# Fitting a nanobody to a SnoaL-like protein

The site on this target, a SnoaL-like domain-containing protein from Lactobacillaceae, posed a problem of mixed chemistry. Charged groups, greasy side chains and bare backbone lay close together, so a binder had to cover nonpolar surface without stranding polar atoms away from water. All structures and changes in binding described here were computed, and none was checked by experiment.

Target sequence: MSNGTDMALISELVARERLFRARHNPEIRDCYYADATVATSWQQGPLSTFIGAESKEVDPRFVIVGSVSTPVVHLNGDKAYVELPTTTHMRMMVNGTLAELESYRRLIYRVERRDTKWKISRLTSINESDNLRPVIVGQDLHVIPQDFNGLRSSYQFLAYVRQAAGGQISQDLLGTDRPEEVERLYKETNAWLRAGV

Starting nanobody: QVQLVETGGGLVQPGGSLKLSCAASGSSISGYIVGWYRQAPGKQRELVATMSSDGVSYSEDSVKGRFTISRDNAKNTVYLQMNSLKPEDTAVYYCNANDGNPFLPEYWGQGTQVTVSS

Structure prediction before any mutation:
Amino acid sequence: MSNGTDMALISELVARERLFRARHNPEIRDCYYADATVATSWQQGPLSTFIGAESKEVDPRFVIVGSVSTPVVHLNGDKAYVELPTTTHMRMMVNGTLAELESYRRLIYRVERRDTKWKISRLTSINESDNLRPVIVGQDLHVIPQDFNGLRSSYQFLAYVRQAAGGQISQDLLGTDRPEEVERLYKETNAWLRAGV
Amino acid sequence: QVQLVETGGGLVQPGGSLKLSCAASGSSISGYIVGWYRQAPGKQRELVATMSSDGVSYSEDSVKGRFTISRDNAKNTVYLQMNSLKPEDTAVYYCNANDGNPFLPEYWGQGTQVTVSS
Repeated sequence: MSNGTDMALISELVARERLFRARHNPEIRDCYYADATVATSWQQGPLSTFIGAESKEVDPRFVIVGSVSTPVVHLNGDKAYVELPTTTHMRMMVNGTLAELESYRRLIYRVERRDTKWKISRLTSINESDNLRPVIVGQDLHVIPQDFNGLRSSYQFLAYVRQAAGGQISQDLLGTDRPEEVERLYKETNAWLRAGV
Repeated sequence: QVQLVETGGGLVQPGGSLKLSCAASGSSISGYIVGWYRQAPGKQRELVATMSSDGVSYSEDSVKGRFTISRDNAKNTVYLQMNSLKPEDTAVYYCNANDGNPFLPEYWGQGTQVTVSS
């Protein structure tokens, strides 16, 4: 019974973290250990680089919607890692047209029970694929194919829209288009799962 | 859109102090996570300190106890008080602000040089 109970608590924890993230809920802080680390498309380092912003009023045209699939939990005693397939939908203006970026990612959570509660100790994102389309069917969304030269196929539209908005995004992020890097993450995560059992 | 401008860098002797300022314009940064990063010649940019919107600070071990991040939301400004400066603190210091949304661009300043030498 404790194994099935722990898997349910862990599955709910990562789903709650995603919901709190999408809604800018400050209770997201309680999902993590204070010493947690993140490695996402925009933040790498201590938890303090990832959470702690105030919830802001959002223009309804530019909402962010997240969907998660059933998590896969790899449990070992007081440690687990979770594979969480996610899709993020973000609306923004691209060359004068309201567009939607759809980003497919796999989130890898490390979770630990240090006392009586499961909390997140690390979050890593793996980019898988994305697309960009106009929100209104029939509107022209003008992009030039050459603007995608050199962009990573696992997050090429994310990279395009970030750069067009004047931002920066690394071309060395984890993605399934570089499977050896993903395999290394899994090896490291499995080694962590087995250590100190 | 937010623009960040750092000031307060300069040449200082070892053991000295400097206070960096980062003035934000265009929009309020009161709800943002703010931070200071630095980049020494030939090295990657590294985190120095962060502060959450509600004032919780974090500092890297190399500067803990010597550097203090603070913010004044009324002035839309972030500070880094740097005490007991060492030659290894020599770098360009950058201010950063982000709203915690993974899909929106974060904002960076142009940087200010801090040089610690005798």

Numbering runs sequentially along each chain and follows no antibody scheme. Every mutant was made from the best design so far and compared with it.

## The binding loops around the target's Ser48 to Ala53

The first mutant paired Ile33Gln in CDR1 with Thr50His in CDR2, for a large predicted loss. The binder's Ile33 had rested on the target's Ile51, Gly52 and Ala53, while its Thr50 hydrogen-bonded to the target's Ser48. The mutant could not be placed reliably. A polar amide may have suited that nonpolar patch poorly, or histidine may have been too bulky.

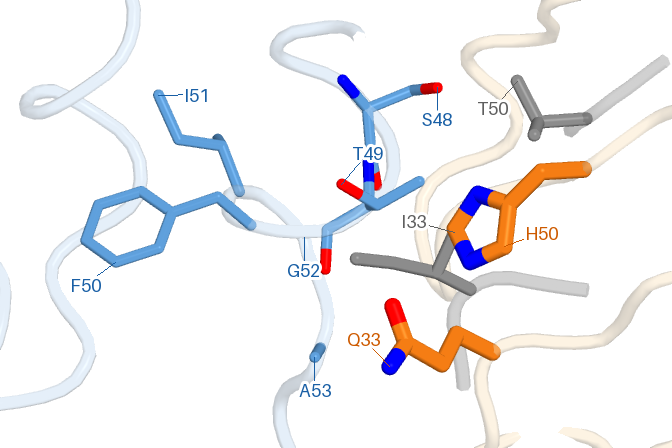
Ile33Gln and Thr50His near the target's Ser48 to Ala53, with old side chains gray, new ones orange and target residues blue. Each close-up shows one of several predicted models, with close polar atoms joined by dashes; the description keeps to bonds found in a majority of the models.

With Asn98Gly and Gly100Arg in CDR3, predicted affinity fell steeply. Both original residues had only grazed the target, and no dependable complex emerged, so the contacts offered no explanation. Moving a glycine can, however, change the shapes a loop adopts.

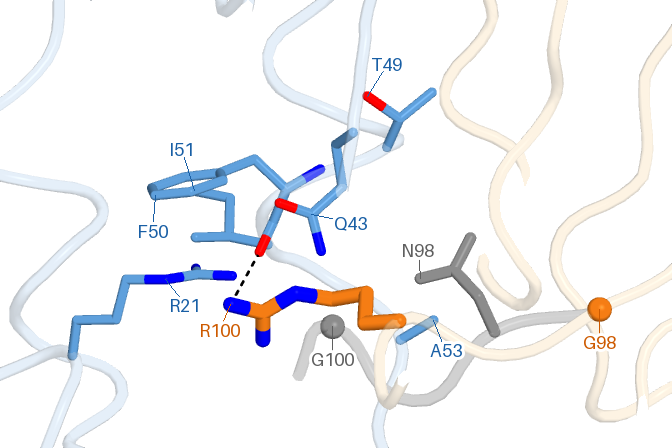
Asn98Gly and Gly100Arg near the target's Arg21, Gln43 and Ala53.

Ile33Ser, Asp54Gly and Leu104Arg together brought a large predicted loss, leaving the binding mode uncertain. Serine offered less nonpolar surface than isoleucine, and glycine could not keep the salt bridge from the binder's Asp54 to the target's Arg29. The binder's Leu104 had hardly touched the target.

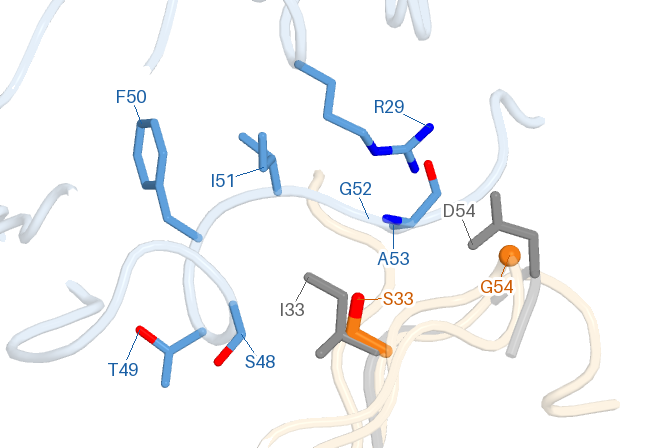
Ile33Ser and Asp54Gly, laid onto the earlier pose, near the target's Arg29 and Ile51.

Predicted affinity also dropped sharply for Ile33Ser, Asp54Asn and Pro102Asp. Asparagine kept aspartate's shape but lacked the charge that paired with the target's Arg29. In CDR3, Pro102 had lain against the target's Trp42, with backbone hydrogen bonds to it and to Arg162. Without a trustworthy structure, the causes could not be separated.

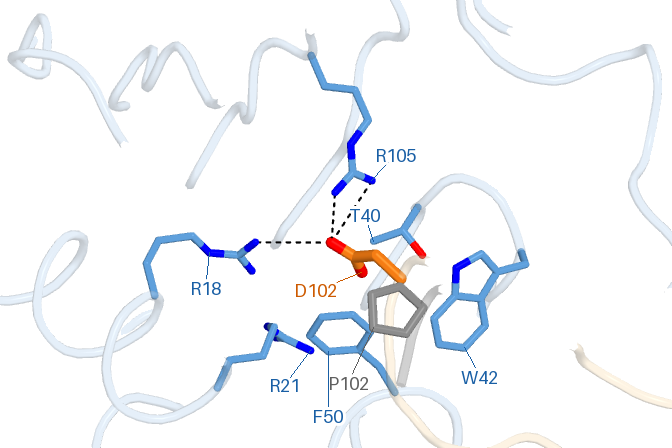
Pro102Asp near the target's Arg18, Trp42 and Arg105.

## The CDR3 tip and the target's methionines

Combining Thr50Gly with Phe103Tyr produced a large predicted loss and no settled orientation. Glycine removed the hydroxyl that had reached the target's Ser48. Tyrosine added one to a ring that had packed against the target's Ile64 and Met90, where it may have lacked a partner.

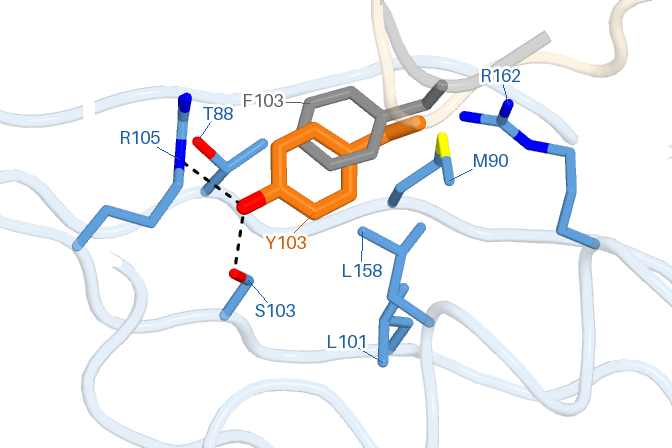
Phe103Tyr near the target's Thr88, Met90 and Leu158.

For Asn101Asp with Phe103Leu, predicted affinity rose. The binder's Asn101 had merely brushed the target's Ile64, whereas aspartate formed a salt bridge with the target's Lys56. Leucine traded phenylalanine's partners for the target's Met92 and Val161, keeping the contact hydrophobic. Either the charge pair or the new packing could have helped. This mutant became the best design so far.

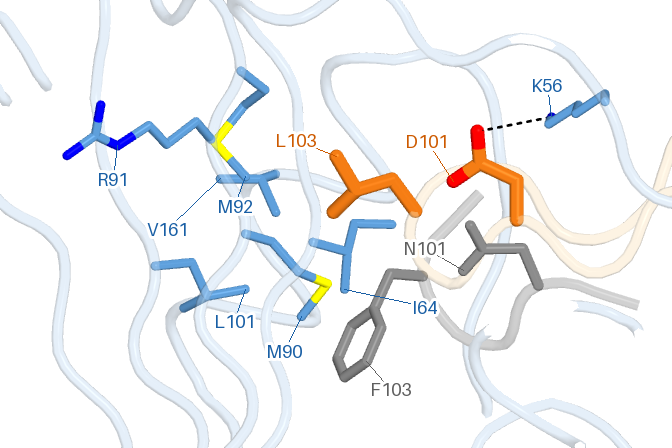
Asn101Asp and Phe103Leu near the target's Lys56, Met92 and Val161.

## CDR1 and CDR2 around the target's Gly52

The CDR2 replacements Ser52Asp and Tyr58Lys caused a large predicted loss. The binder's Ser52 had sat against the target's Gly52 and hydrogen-bonded to its Arg29, and the binder's Tyr58 had covered the target's Pro46 and Ser48. No convincing complex remained. Aspartate might complement arginine, but space was probably tight, and lysine lacked tyrosine's flat packing surface.

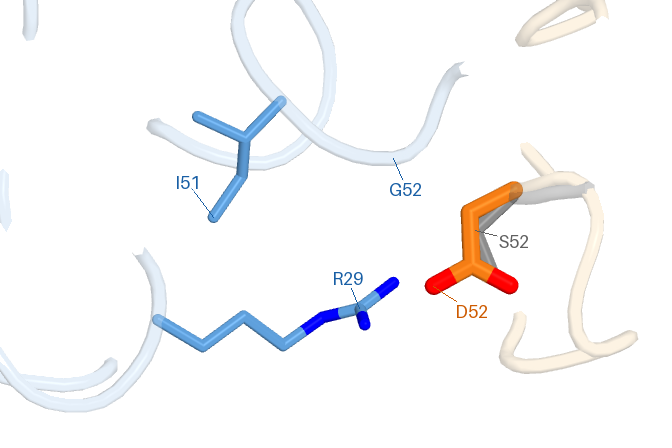
Ser52Asp, laid onto the earlier pose, near the target's Arg29, Ile51 and Gly52.

Next came Ile33Tyr, Ser53Lys and Asp99Asn, and predicted affinity fell a long way. The binder's Ser53 had hydrogen-bonded to the backbone of the target's Gly52, and its Asp99 had formed a salt bridge with the target's Lys56. The mutant's position was unresolved, but crowding by the larger side chains and loss of that charge were both plausible causes.

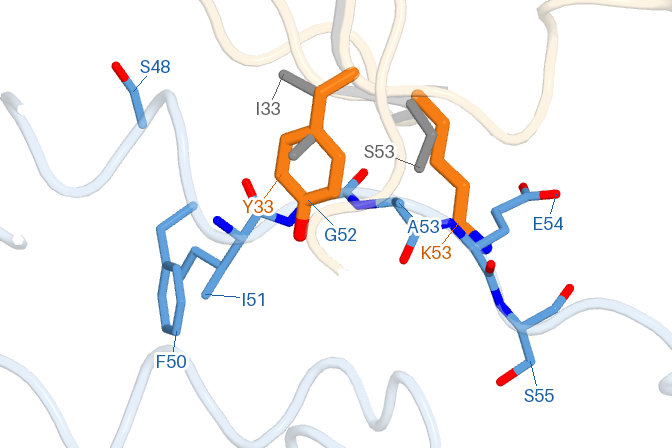
Ile33Tyr and Ser53Lys, laid onto the earlier pose, near the target's Ile51 to Ser55.

Ile33Ser with the reversion Leu103Phe gave a large predicted loss and no credible placement. These replacements altered both the packing on the target's Ile51 to Ala53 and the contact with its Met92 and Val161. Phenylalanine had been accommodated in the starting design, which made serine the likelier reason the complex became uncertain.

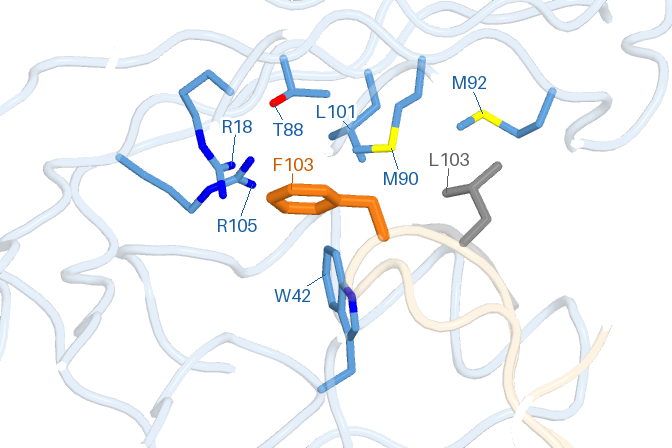
Leu103Phe, laid onto the earlier pose, near the target's Met90 and Met92.

A large predicted loss followed Ile33Phe and Ser53Lys as well, with no reliable structure. Phenylalanine preserved hydrophobicity, so its bulk may have been the difficulty. Lysine, though, again displaced the small binder serine beside the target's Gly52 and could have been responsible alone.

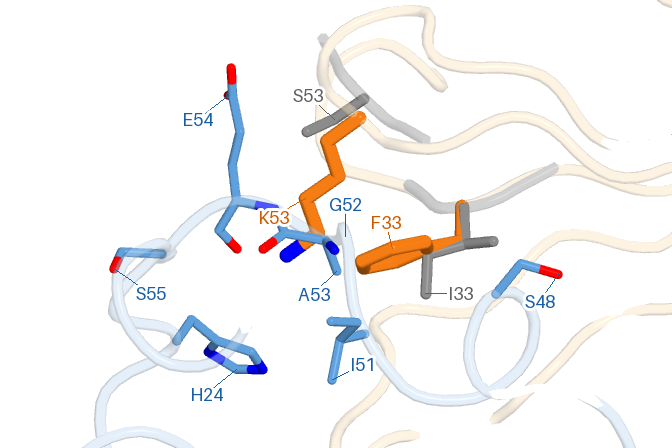
Ile33Phe and Ser53Lys, laid onto the earlier pose, near the target's Ile51 to Ser55.

## The CDR3 tip and the target's arginines

Tyr58Trp and Leu103Glu lowered predicted affinity greatly. Tryptophan kept contact with the target's Pro46 but lost its Ser48. Glutamate left the target's Met92 and Val161, hydrogen-bonding to its Thr88 and forming a salt bridge with its Arg105. Meanwhile the binder's Pro102 came away from the target's Ile64 and Met90. The new polar bonds apparently did not repay the lost packing.

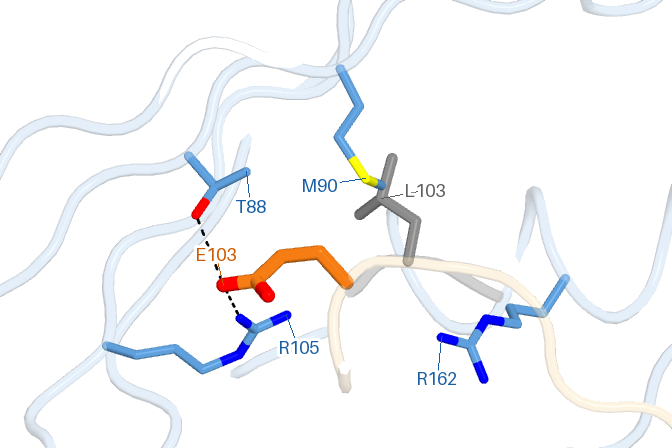
Leu103Glu, with the old binder laid onto the new pose, near the target's Thr88, Met90 and Arg105.

Asn98Gln with Pro102Lys led to a predicted loss. Glutamine, like asparagine, made only glancing contact. Proline had by now packed on the target's Trp42, Ile64 and Met90, whereas lysine made just a backbone hydrogen bond to Trp42, and the binder's Leu103 lost the target's Met92. A positive charge probably also suited this arginine-rich region poorly.

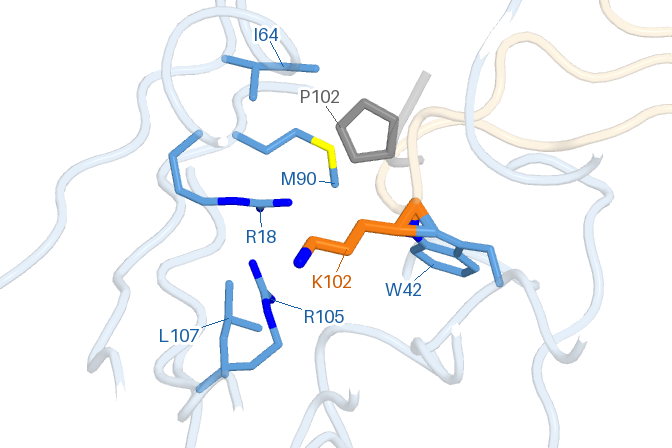
Pro102Lys near the target's Trp42, Met90 and Arg105.

When Asn98Gln was paired with Pro102Glu, predicted affinity fell too. Glutamate formed salt bridges with the target's Arg18, Arg21 and Arg105, but gave up proline's hydrophobic contacts, and the binder's Leu103 again left the target's Met92. Either that lost packing or the shared glutamine might explain why opposite charges fared alike.

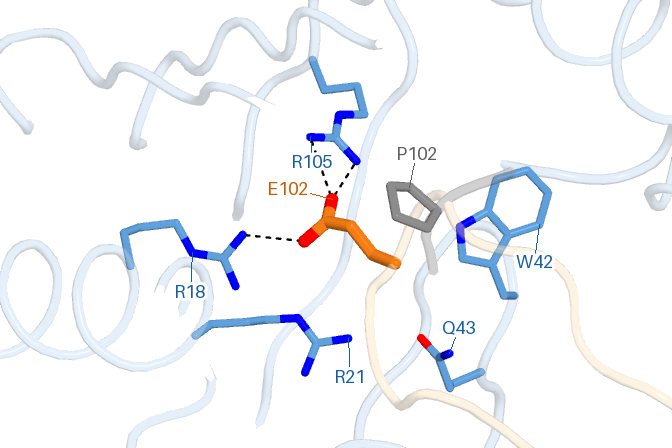
Pro102Glu, with the old binder laid onto the new pose, near the target's Arg18, Arg21 and Arg105.

Pro102Glu with Leu104Met left predicted affinity essentially unchanged. The binder shifted, with glutamate pairing with the target's Arg18 and Arg105, and methionine lying on the target's Ile64 where leucine had touched its Ala165. The binder's Leu103 exchanged the target's Met92 for Thr88 and Leu158. These trades seemed to cancel, and the mutant was not kept.

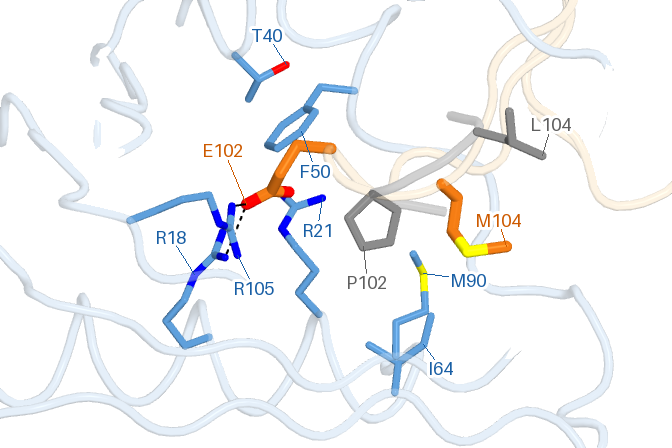
Pro102Glu and Leu104Met, with the old binder laid onto the new pose, near the target's Arg18, Ile64 and Arg105.

Asp99Glu, Pro102Glu and Glu106Asp yielded a predicted gain. The binder's longer Glu99 kept the salt bridge to the target's Lys56 and added packing and a backbone hydrogen bond there. Its Glu102 paired with the target's Arg105 while still packing on Trp42 and Met90. Its Asp106 hydrogen-bonded to the target's Gln43, where glutamate had made little contact with anything.

This time the binder's Leu103 also stayed on the target's Met92. Adding charge pairs while preserving packing may have made the difference, although no single replacement could be credited. All three were carried forward in the best design so far.

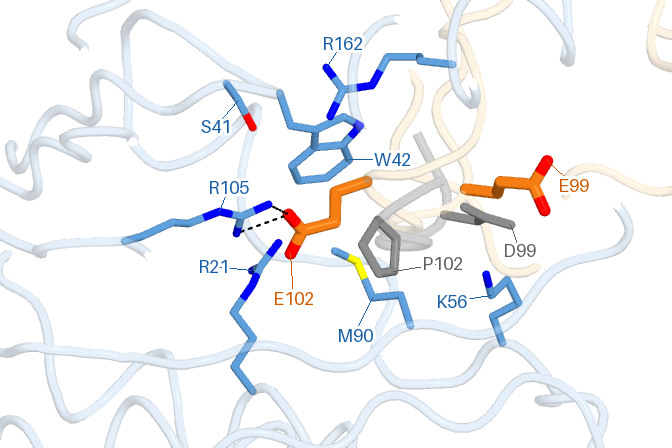
Asp99Glu and Pro102Glu near the target's Trp42, Lys56, Met90 and Arg105.

## Along CDR3 and back to CDR2

With Ser53Asp, Asp101Glu and Glu102Ile, predicted affinity fell heavily. The binder's Asp53 retained only part of serine's hydrogen bonding to the target's Gly52, and its Glu101 reached the target's His24. Isoleucine packed on the target's Ser41 and Trp42 but could not pair with Arg105, and the binder's Glu99 lost its salt bridge to the target's Lys56. The lost charge pairs probably contributed.

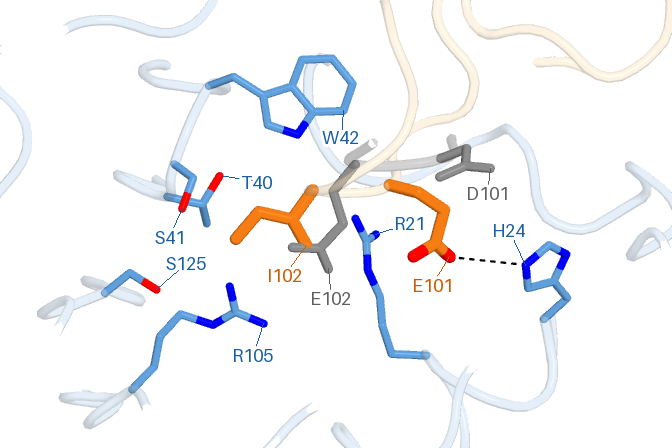
Asp101Glu and Glu102Ile near the target's His24, Trp42 and Arg105.

Ser52Lys and Leu103Trp incurred a large predicted loss, and the complex could not be modelled with confidence. The binder's serine had fitted against the target's Gly52, and its leucine against the target's Met90 and Met92. Both replacements may have been too large, and lysine also brought positive charge near the target's Arg29.

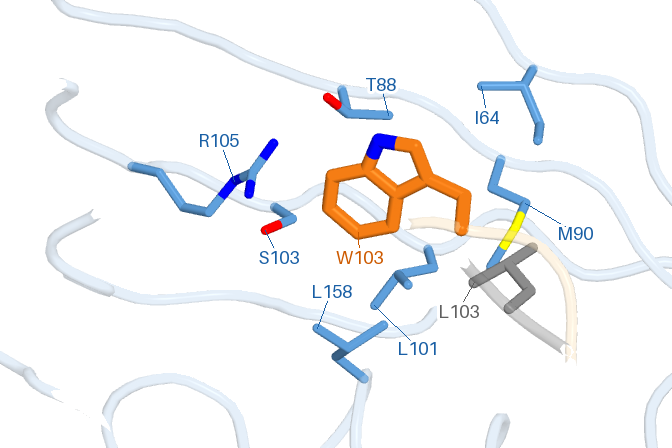
Leu103Trp near the target's Ile64, Met90 and Leu158.

Asn98Pro, Glu99Pro and Gly100Ala resulted in a large predicted loss. The binder's Asn98 had packed on the target's Trp42 and hydrogen-bonded to the backbone of its Thr49, and proline did neither. The binder's Pro99 touched the target's Trp42 but gave up Lys56, while alanine, like glycine, made little contact. Adjacent prolines probably also constrained the loop's shape.

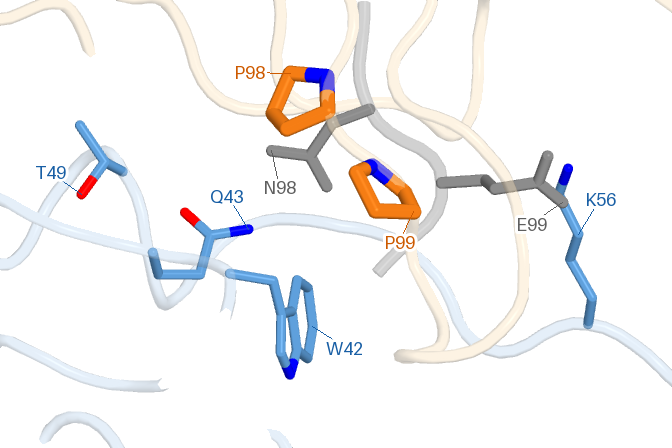
Asn98Pro and Glu99Pro near the target's Trp42, Thr49 and Lys56.

## The whole interface

The best design overall carried Asp99Glu, Asn101Asp, Pro102Glu, Phe103Leu and Glu106Asp, all in CDR3. It showed a large predicted gain over the start, with moderate confidence in the modelled interface.

Final nanobody: QVQLVETGGGLVQPGGSLKLSCAASGSSISGYIVGWYRQAPGKQRELVATMSSDGVSYSEDSVKGRFTISRDNAKNTVYLQMNSLKPEDTAVYYCNANEGDELLPDYWGQGTQVTVSS

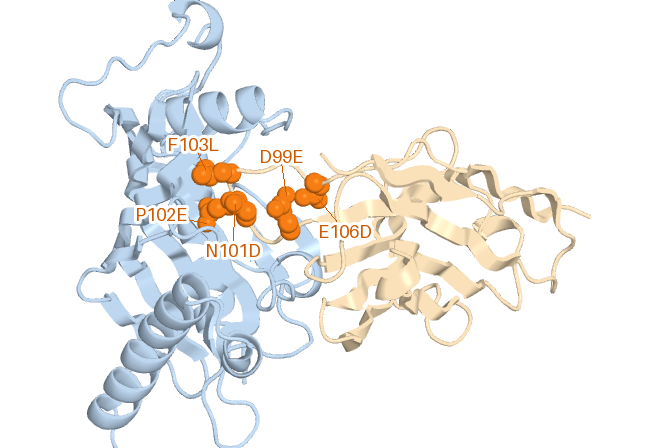
The final complex, with the target pale blue, the binder pale orange and side chains that differ from the start as orange spheres.

The predictions favored keeping the binder's Ile33 on the target's Ile51 to Ala53, with small hydroxyl-bearing residues at binder positions 50, 52 and 53. They also favored the binder's Asp54 opposite the target's Arg29, and its Tyr58 over the target's Pro46. These preferences were inferred from combined replacements, since none was tested alone.

In CDR3, the predictions favored acids at binder positions 99 and 102, facing the target's Lys56 and Arg105, and a medium-sized aliphatic residue at 103 against the target's methionines. The binder's Asn98 and Asp106 supplied hydrogen bonds, while its Asp101 ended up with little direct contact. The changes to avoid, by these calculations, were bulk beside the target's Gly52, added positive charge, prolines early in CDR3, and salt bridges gained at the expense of hydrophobic packing.